Scientist: The target is an AsnC family transcriptional regulator from Pseudomonadota.

Target sequence: MDELNRKMLALLQLDGRMSIADLANALKVSRATVKTRLDRLVAEGEITGFSVQLKSALSPHAVRAVMMLEIEGKPSNSLIVRLRAMPEVLAVHSTNGRWDFIVEIGTESLESFDHTIKAIRLLDSVSLSETSIKLTTHKSHA

Starting minibinder: SIEKFISKLDPEDQELVREFFRFLRKNGYKITGVQKEDEDGFVIVYRDKDGDQFLTRFEVKEKK

In silico complex, binder last:
Amino acid sequence: MDELNRKMLALLQLDGRMSIADLANALKVSRATVKTRLDRLVAEGEITGFSVQLKSALSPHAVRAVMMLEIEGKPSNSLIVRLRAMPEVLAVHSTNGRWDFIVEIGTESLESFDHTIKAIRLLDSVSLSETSIKLTTHKSHA
Amino acid sequence: SIEKFISKLDPEDQELVREFFRFLRKNGYKITGVQKEDEDGFVIVYRDKDGDQFLTRFEVKEKK
């Protein structure tokens, strides 16, 4: 990864809507240079996609949750691959305590939430689960 | 006291909790327990039509 690409990626991480012209001006290179490099980063998989960040008020039914999993036996790579293949699964973490995995879930509806947790519980090695829905309210300090 | 806890949540969280109860009833789930575990949250225990039991916790954030 050269310095120009690294700077371009940093700018796009701050503002993914920067135009080719804006990037070229900020990086002090030609538009052709930016386009060539950006297209290559996408083609080679260094850029895996673009997304938007939304206020929770724009999606009042958005559901974010953490699902704790206990695995019977030894977890396989196929379990982790299957979990990561689910678009509702935002992250999978291994733990070394009471639970084997922590799965971060984001869904647009309670219907999708319900379907997602049921699908995860049906995976062969999952023996027990508990789910916590994240509220936006912060608790008060005493 | 569950109602009191819910009333202190931000409005979007109150609506999410109410919608969750409506969703369970609409979809044939049986709510078998609702209990406050501490000052930070509560748990809904419910069963689907196949008899599988679920435990879903609603919990406030610690702090930013």

Colleague: Every structure and every effect on binding here is computed, not measured.

Scientist: What does Lys61Glu do, in the loop after the binder's third strand?

Colleague: It is predicted to bind better, and becomes the template for further edits. Lys61 lies against target Leu135, Thr136 and His138, with backbone hydrogen bonds to Thr137 and Lys139. Glu61 only grazes target Lys139. A negative charge may suit that lysine-bearing stretch, but the contacts don't explain the gain.

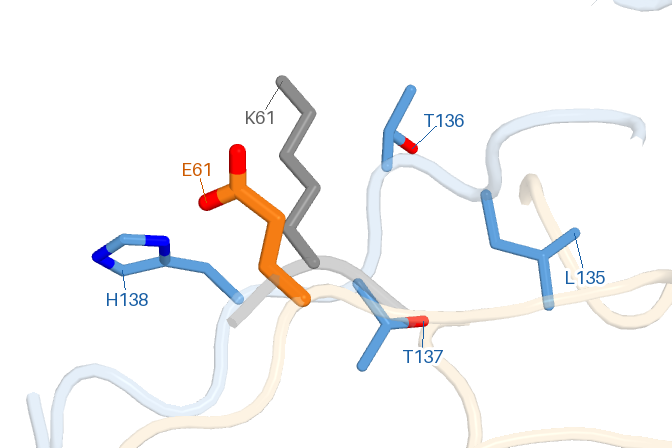
Lys61Glu, with the old side chain gray, the new one orange, and target Leu135, Thr136, Thr137 and His138 blue. The close-ups each come from a single predicted structure, whose polar contacts are dashed; the description keeps to bonds found in a majority of the models.

Scientist: How about Phe20Leu in helix 2, Tyr29Phe in a loop and Tyr46Arg in strand 2?

Colleague: Predicted binding is far weaker, and the variant cannot be placed reliably. In the template, Phe20 rests on target Leu110 and Ile133, Tyr29 hydrogen-bonds to target Asp114 and Lys118, and Tyr46 skims target Ile117. Shrinking a hydrophobic group, removing a hydroxyl or adding a charge could each be responsible.

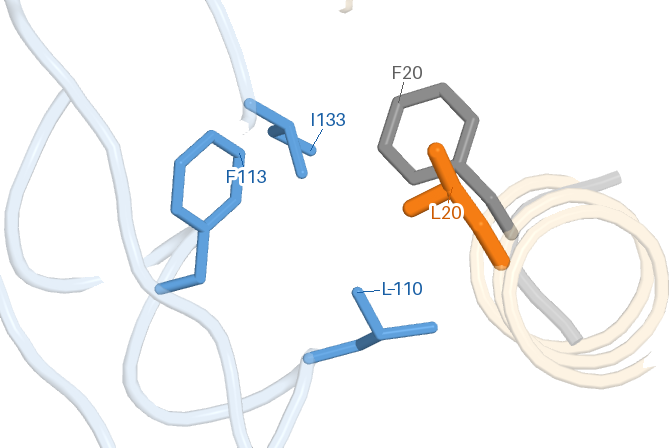
Phe20Leu, laid onto the template's pose, with target Leu110, Phe113 and Ile133.

Scientist: And the loop edit Asp10Gln, with Tyr46Phe and, in strand 3, Val60Trp?

Colleague: The calculation strongly disfavors them and finds no dependable binding arrangement. The template's Asp10 backbone hydrogen-bonds to target Thr137, while Val60 touches target Leu135 and Thr137. Tryptophan may be too bulky there, though this round doesn't isolate it.

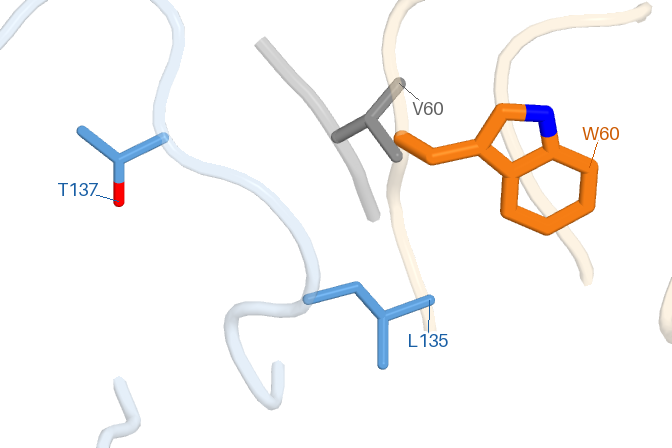
Val60Trp beside target Leu135 and Thr137.

Scientist: What comes of Leu9Val in a loop and Arg57Ile in strand 3?

Colleague: The pair is predicted to bind much worse. Leu9 reaches target Leu135 and Thr137, whereas the shorter valine hardly meets Leu135, and binder Asp10 loses its bond to Thr137. Ile57 keeps the backbone bonds to target Thr131 and Ile133, so I suspect the loop edit more.

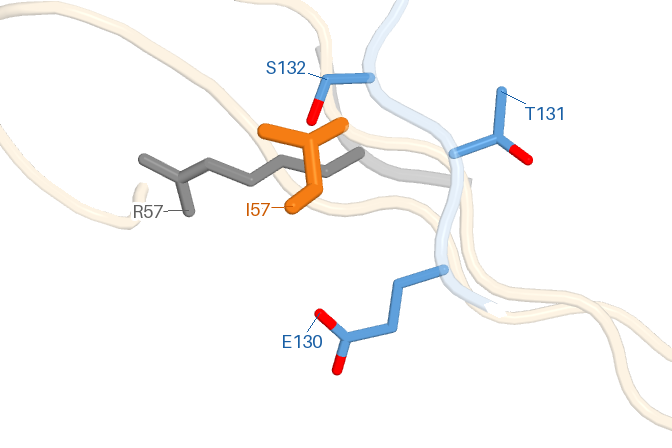
Arg57Ile with target Glu130, Thr131 and Ser132.

Scientist: What about Leu16Val alone, in helix 2?

Colleague: It underperforms badly in silico. Leu16 sits against target Leu110; valine loses that contact and just brushes target Leu135. Leucine's reach probably matters, and valine is also less comfortable in helices.

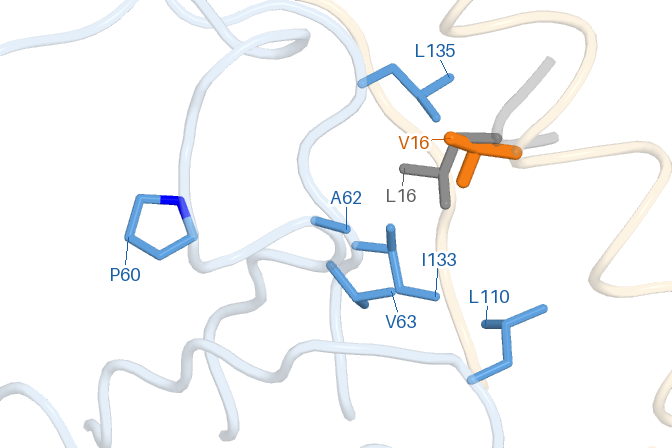
Leu16Val among target residues including Leu110, Ile133 and Leu135.

Scientist: In the same helix, how do Asp13Leu and Phe23Tyr fare?

Colleague: They are predicted to destabilize the complex severely, leaving its geometry uncertain. Asp13 hydrogen-bonds to the backbones and side chains of target Thr136 and Thr137, which leucine's side chain cannot do. Phe23 lies against target Leu110, Glu111 and Asp114, where an added hydroxyl might not fit. Either edit could be at fault.

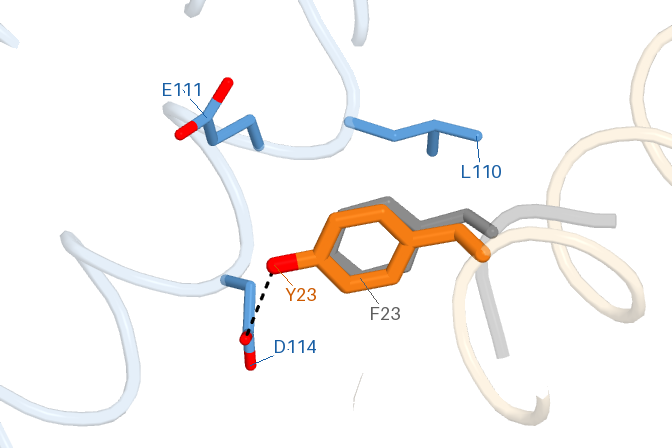
Phe23Tyr next to target Leu110, Glu111 and Asp114.

Scientist: What happens with Phe54Gln in strand 3?

Colleague: Predicted binding is weaker. The ring covers target Ile117, Lys118 and Arg121, and glutamine trades that for a hydrogen bond to Arg121. Binder Gln53 and Leu55 also lose backbone bonds to the target. This patch seems to prefer a broad nonpolar group, which the long carbon chains of lysine and arginine can accommodate.

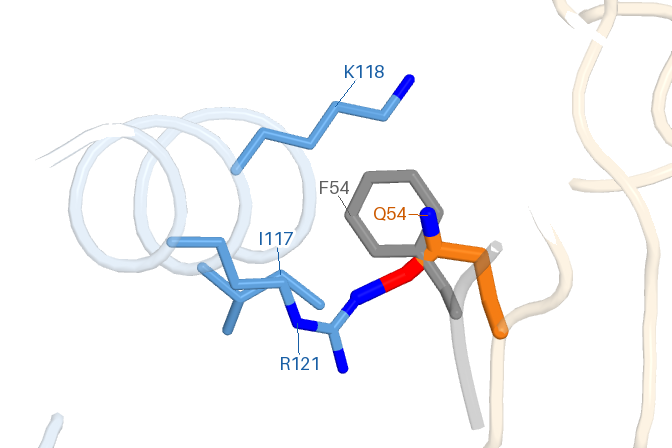
Phe54Gln with target Ile117, Lys118 and Arg121.

Scientist: And Asp13His by itself?

Colleague: It is heavily disfavored by the calculation, with no trustworthy placement on the target. Here the loss belongs to one position. Histidine is polar, but presumably cannot reproduce the compact carboxylate's hydrogen bonds to target Thr136 and Thr137.

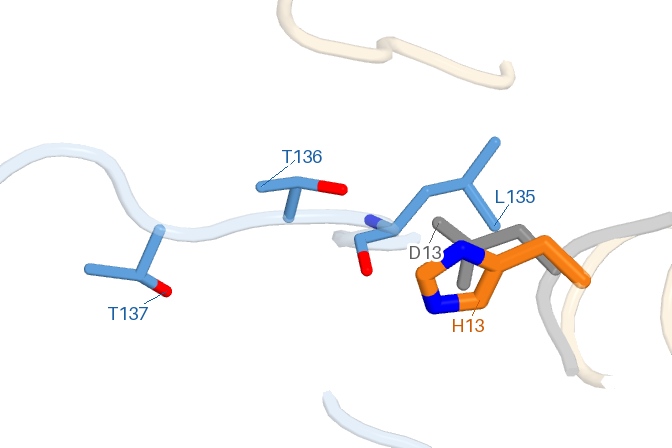
Asp13His near target Leu135, Thr136 and Thr137.

Scientist: How about Thr56Tyr in strand 3 with Lys63Thr in the tail?

Colleague: That variant is predicted to bind far worse. Thr56 touches target Ile133, while tyrosine meets target Phe113 and Thr131 instead. Thr63 gains hydrogen bonds to target Lys139, but binder Leu16, Phe58 and Glu59 lose interactions with target Leu110, Leu135 and Ile133, respectively. The large ring may wedge the central interface apart.

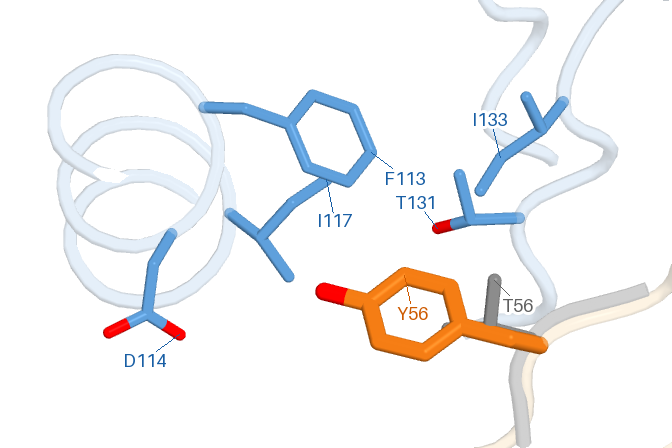
Thr56Tyr amid target Phe113, Asp114, Ile117, Thr131 and Ile133.

Scientist: What do Leu55Val and Glu59Val do, both in strand 3?

Colleague: Together they outperform the template in silico and are carried forward. Both positions keep their backbone bonds, 55 to target Thr131 and 59 to target Ile133 and Leu135, and binder Arg57 gains a salt bridge to target Glu130. Valine favors extended backbones, so it may steady the strand that pairs with the target's. Neither edit can be credited separately.

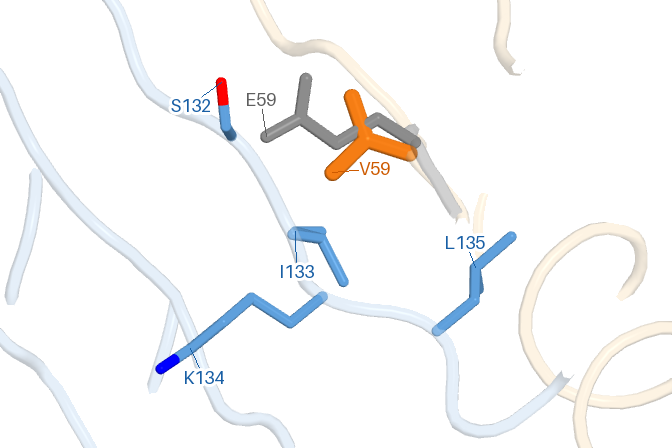
Glu59Val alongside target Ser132, Ile133, Lys134 and Leu135.

Scientist: And Thr32Leu in strand 1, with Gln53Arg and Val60Glu in strand 3?

Colleague: Predicted binding is about the same, so the template stays. Position 32 has no lasting target contact either way, and position 53 bonds to target Arg121 through its backbone, which arginine preserves. Glu60 gives up most of valine's packing, and binder Asp40 loses its salt bridge to target Lys139. A new one between binder Asp48 and target Lys118 may compensate.

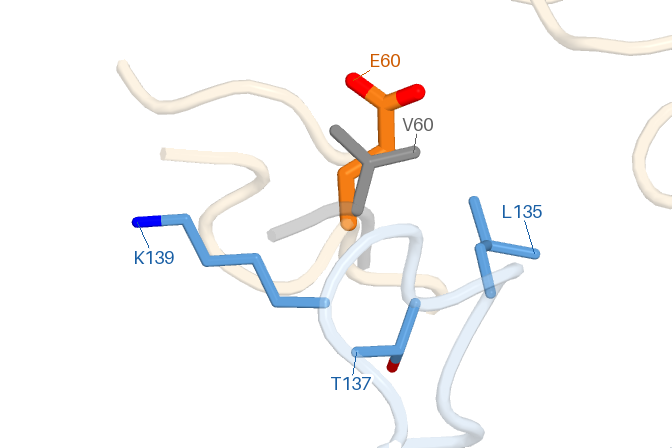
Val60Glu with target Leu135, Thr137 and Lys139.

Scientist: What about Val34Ile in strand 1, plus Lys63Glu?

Colleague: The calculation shows no real preference, and neither is kept. Residue 34 makes no persistent contact before or after, and residue 63 leans on target His138 with either charge.

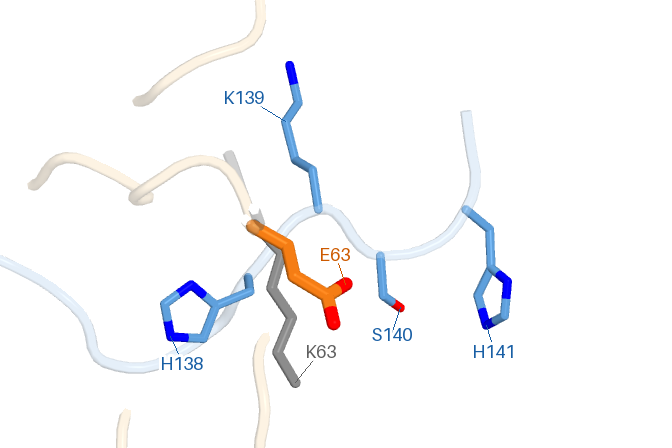
Lys63Glu beside target His138, Lys139, Ser140 and His141.

Scientist: How does a round of Phe54Trp, Thr56Val and Lys63Glu turn out?

Colleague: It is predicted to stabilize the complex and becomes the template. The target partners are unchanged: Ile117, Lys118 and Arg121 for Trp54, Ile133 for Val56, and His138 for Glu63. Binder Glu61 gains a backbone bond to target Thr137. A wider ring and a fully nonpolar valine plausibly pack better. Lys63Glu was part of a neutral round, which hints at the other two without separating them.

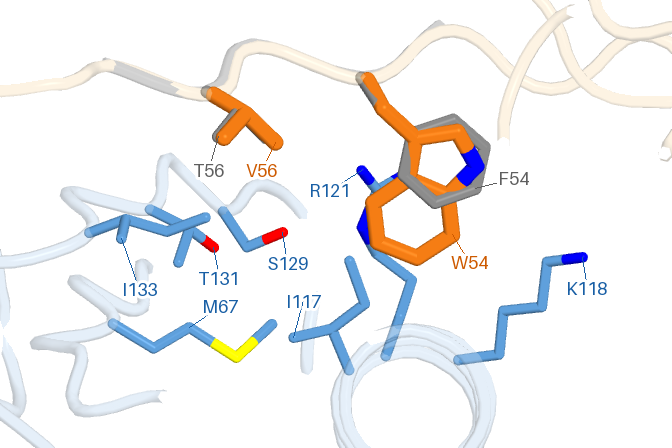
Phe54Trp and Thr56Val with target residues including Ile117, Lys118, Arg121 and Ile133.

Scientist: What follows from Leu9Ile, Arg57Gln and Glu61Tyr?

Colleague: They underperform in silico. Ile9 keeps leucine's contacts, but neutral Gln57 loses the salt bridge to target Glu130. Tyr61 settles against target Lys134, giving up the backbone bonds to target Thr137 and Lys139, and binder Leu16 leaves target Leu110. Any of these losses could contribute.

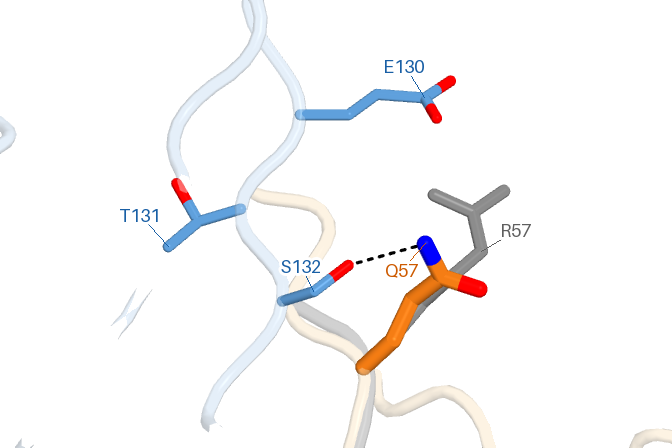
Arg57Gln near target Glu130, Thr131 and Ser132.

Scientist: And Glu15Ala, in helix 2?

Colleague: Predicted binding is essentially unchanged, and the template stands. Neither side chain consistently touches the target, which probably explains the indifference.

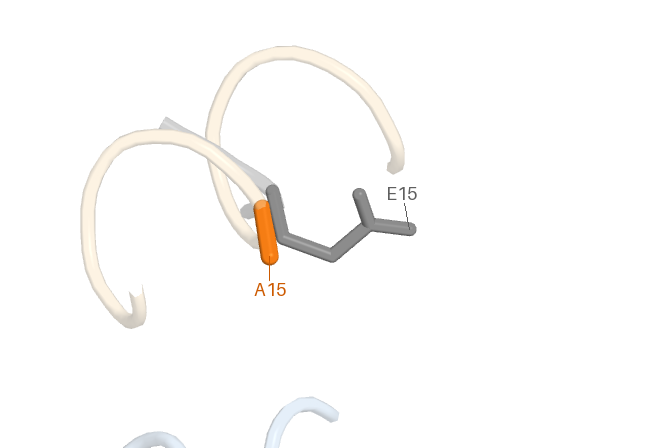
Glu15Ala, with no target residue close enough to draw.

Scientist: What about Asp13Asn with Val60Glu?

Colleague: The combination is predicted to bind worse. Of aspartate's hydrogen bonds, Asn13 retains only the link to the backbone of target Thr136, and binder Leu9 and Asp10 lose hold of target Thr137. Residue 60 shifts from target Thr137 and Lys139 to Leu135. Since Val60Glu was tolerated in an earlier combination, the missing carboxylate at 13 is the likelier cause.

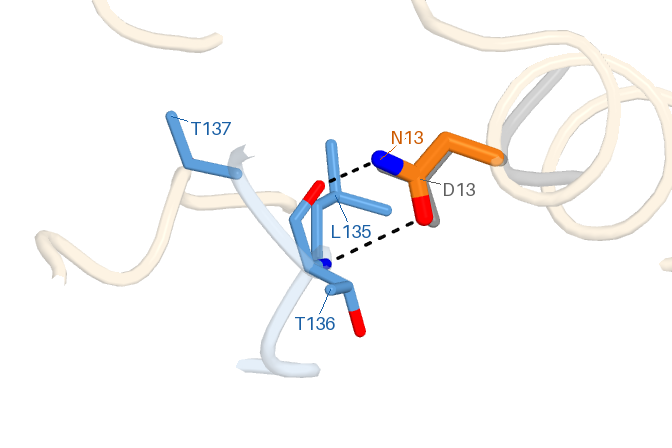
Asp13Asn with target Leu135, Thr136 and Thr137.

Scientist: Which design comes out best overall?

Colleague: The one carrying Phe54Trp, Leu55Val, Thr56Val, Glu59Val, Lys61Glu and Lys63Glu. It is predicted to bind far better than the start, with a confidently modelled interface.

Its sequence: SIEKFISKLDPEDQELVREFFRFLRKNGYKITGVQKEDEDGFVIVYRDKDGDQWVVRFVVEEEK

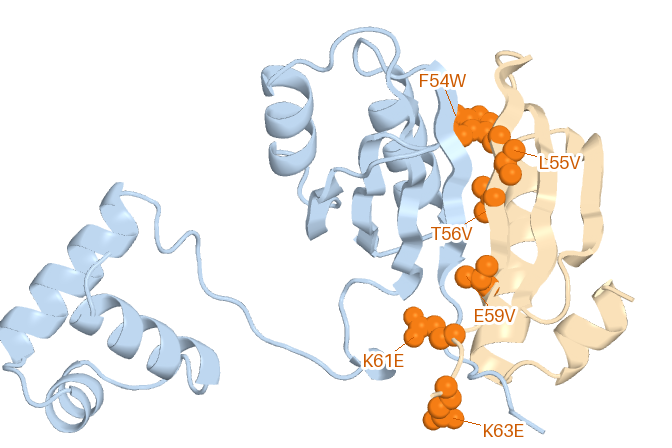
The whole final complex, with the target pale blue, the binder pale orange and side chains that differ from the start as orange spheres.

Scientist: So what does this target want from a binder?

Colleague: The predictions favor a binder strand paired, backbone to backbone, with target Thr131 through Leu135. Valines at binder positions 55, 56 and 59 suit it, though each arrived with other edits. They also favor a large aromatic at 54 over target Ile117, Lys118 and Arg121, glutamate over lysine at 61, and probably arginine at 57 facing target Glu130.

Beside that strand, the favored designs keep Asp13 bonded to target Thr136 and Thr137, and Leu16 within reach of target Leu110. Binder Leu9, Phe20, Phe23 and Phe58 supply further hydrophobic packing, while Tyr29 hydrogen-bonds to target Asp114 and Lys118.

The calculations argue most directly against replacing Asp13, shortening Leu16 to valine or exchanging the ring at 54 for glutamine. Bulky aromatics at 56 and 60 also look risky, although that evidence comes only from combined edits.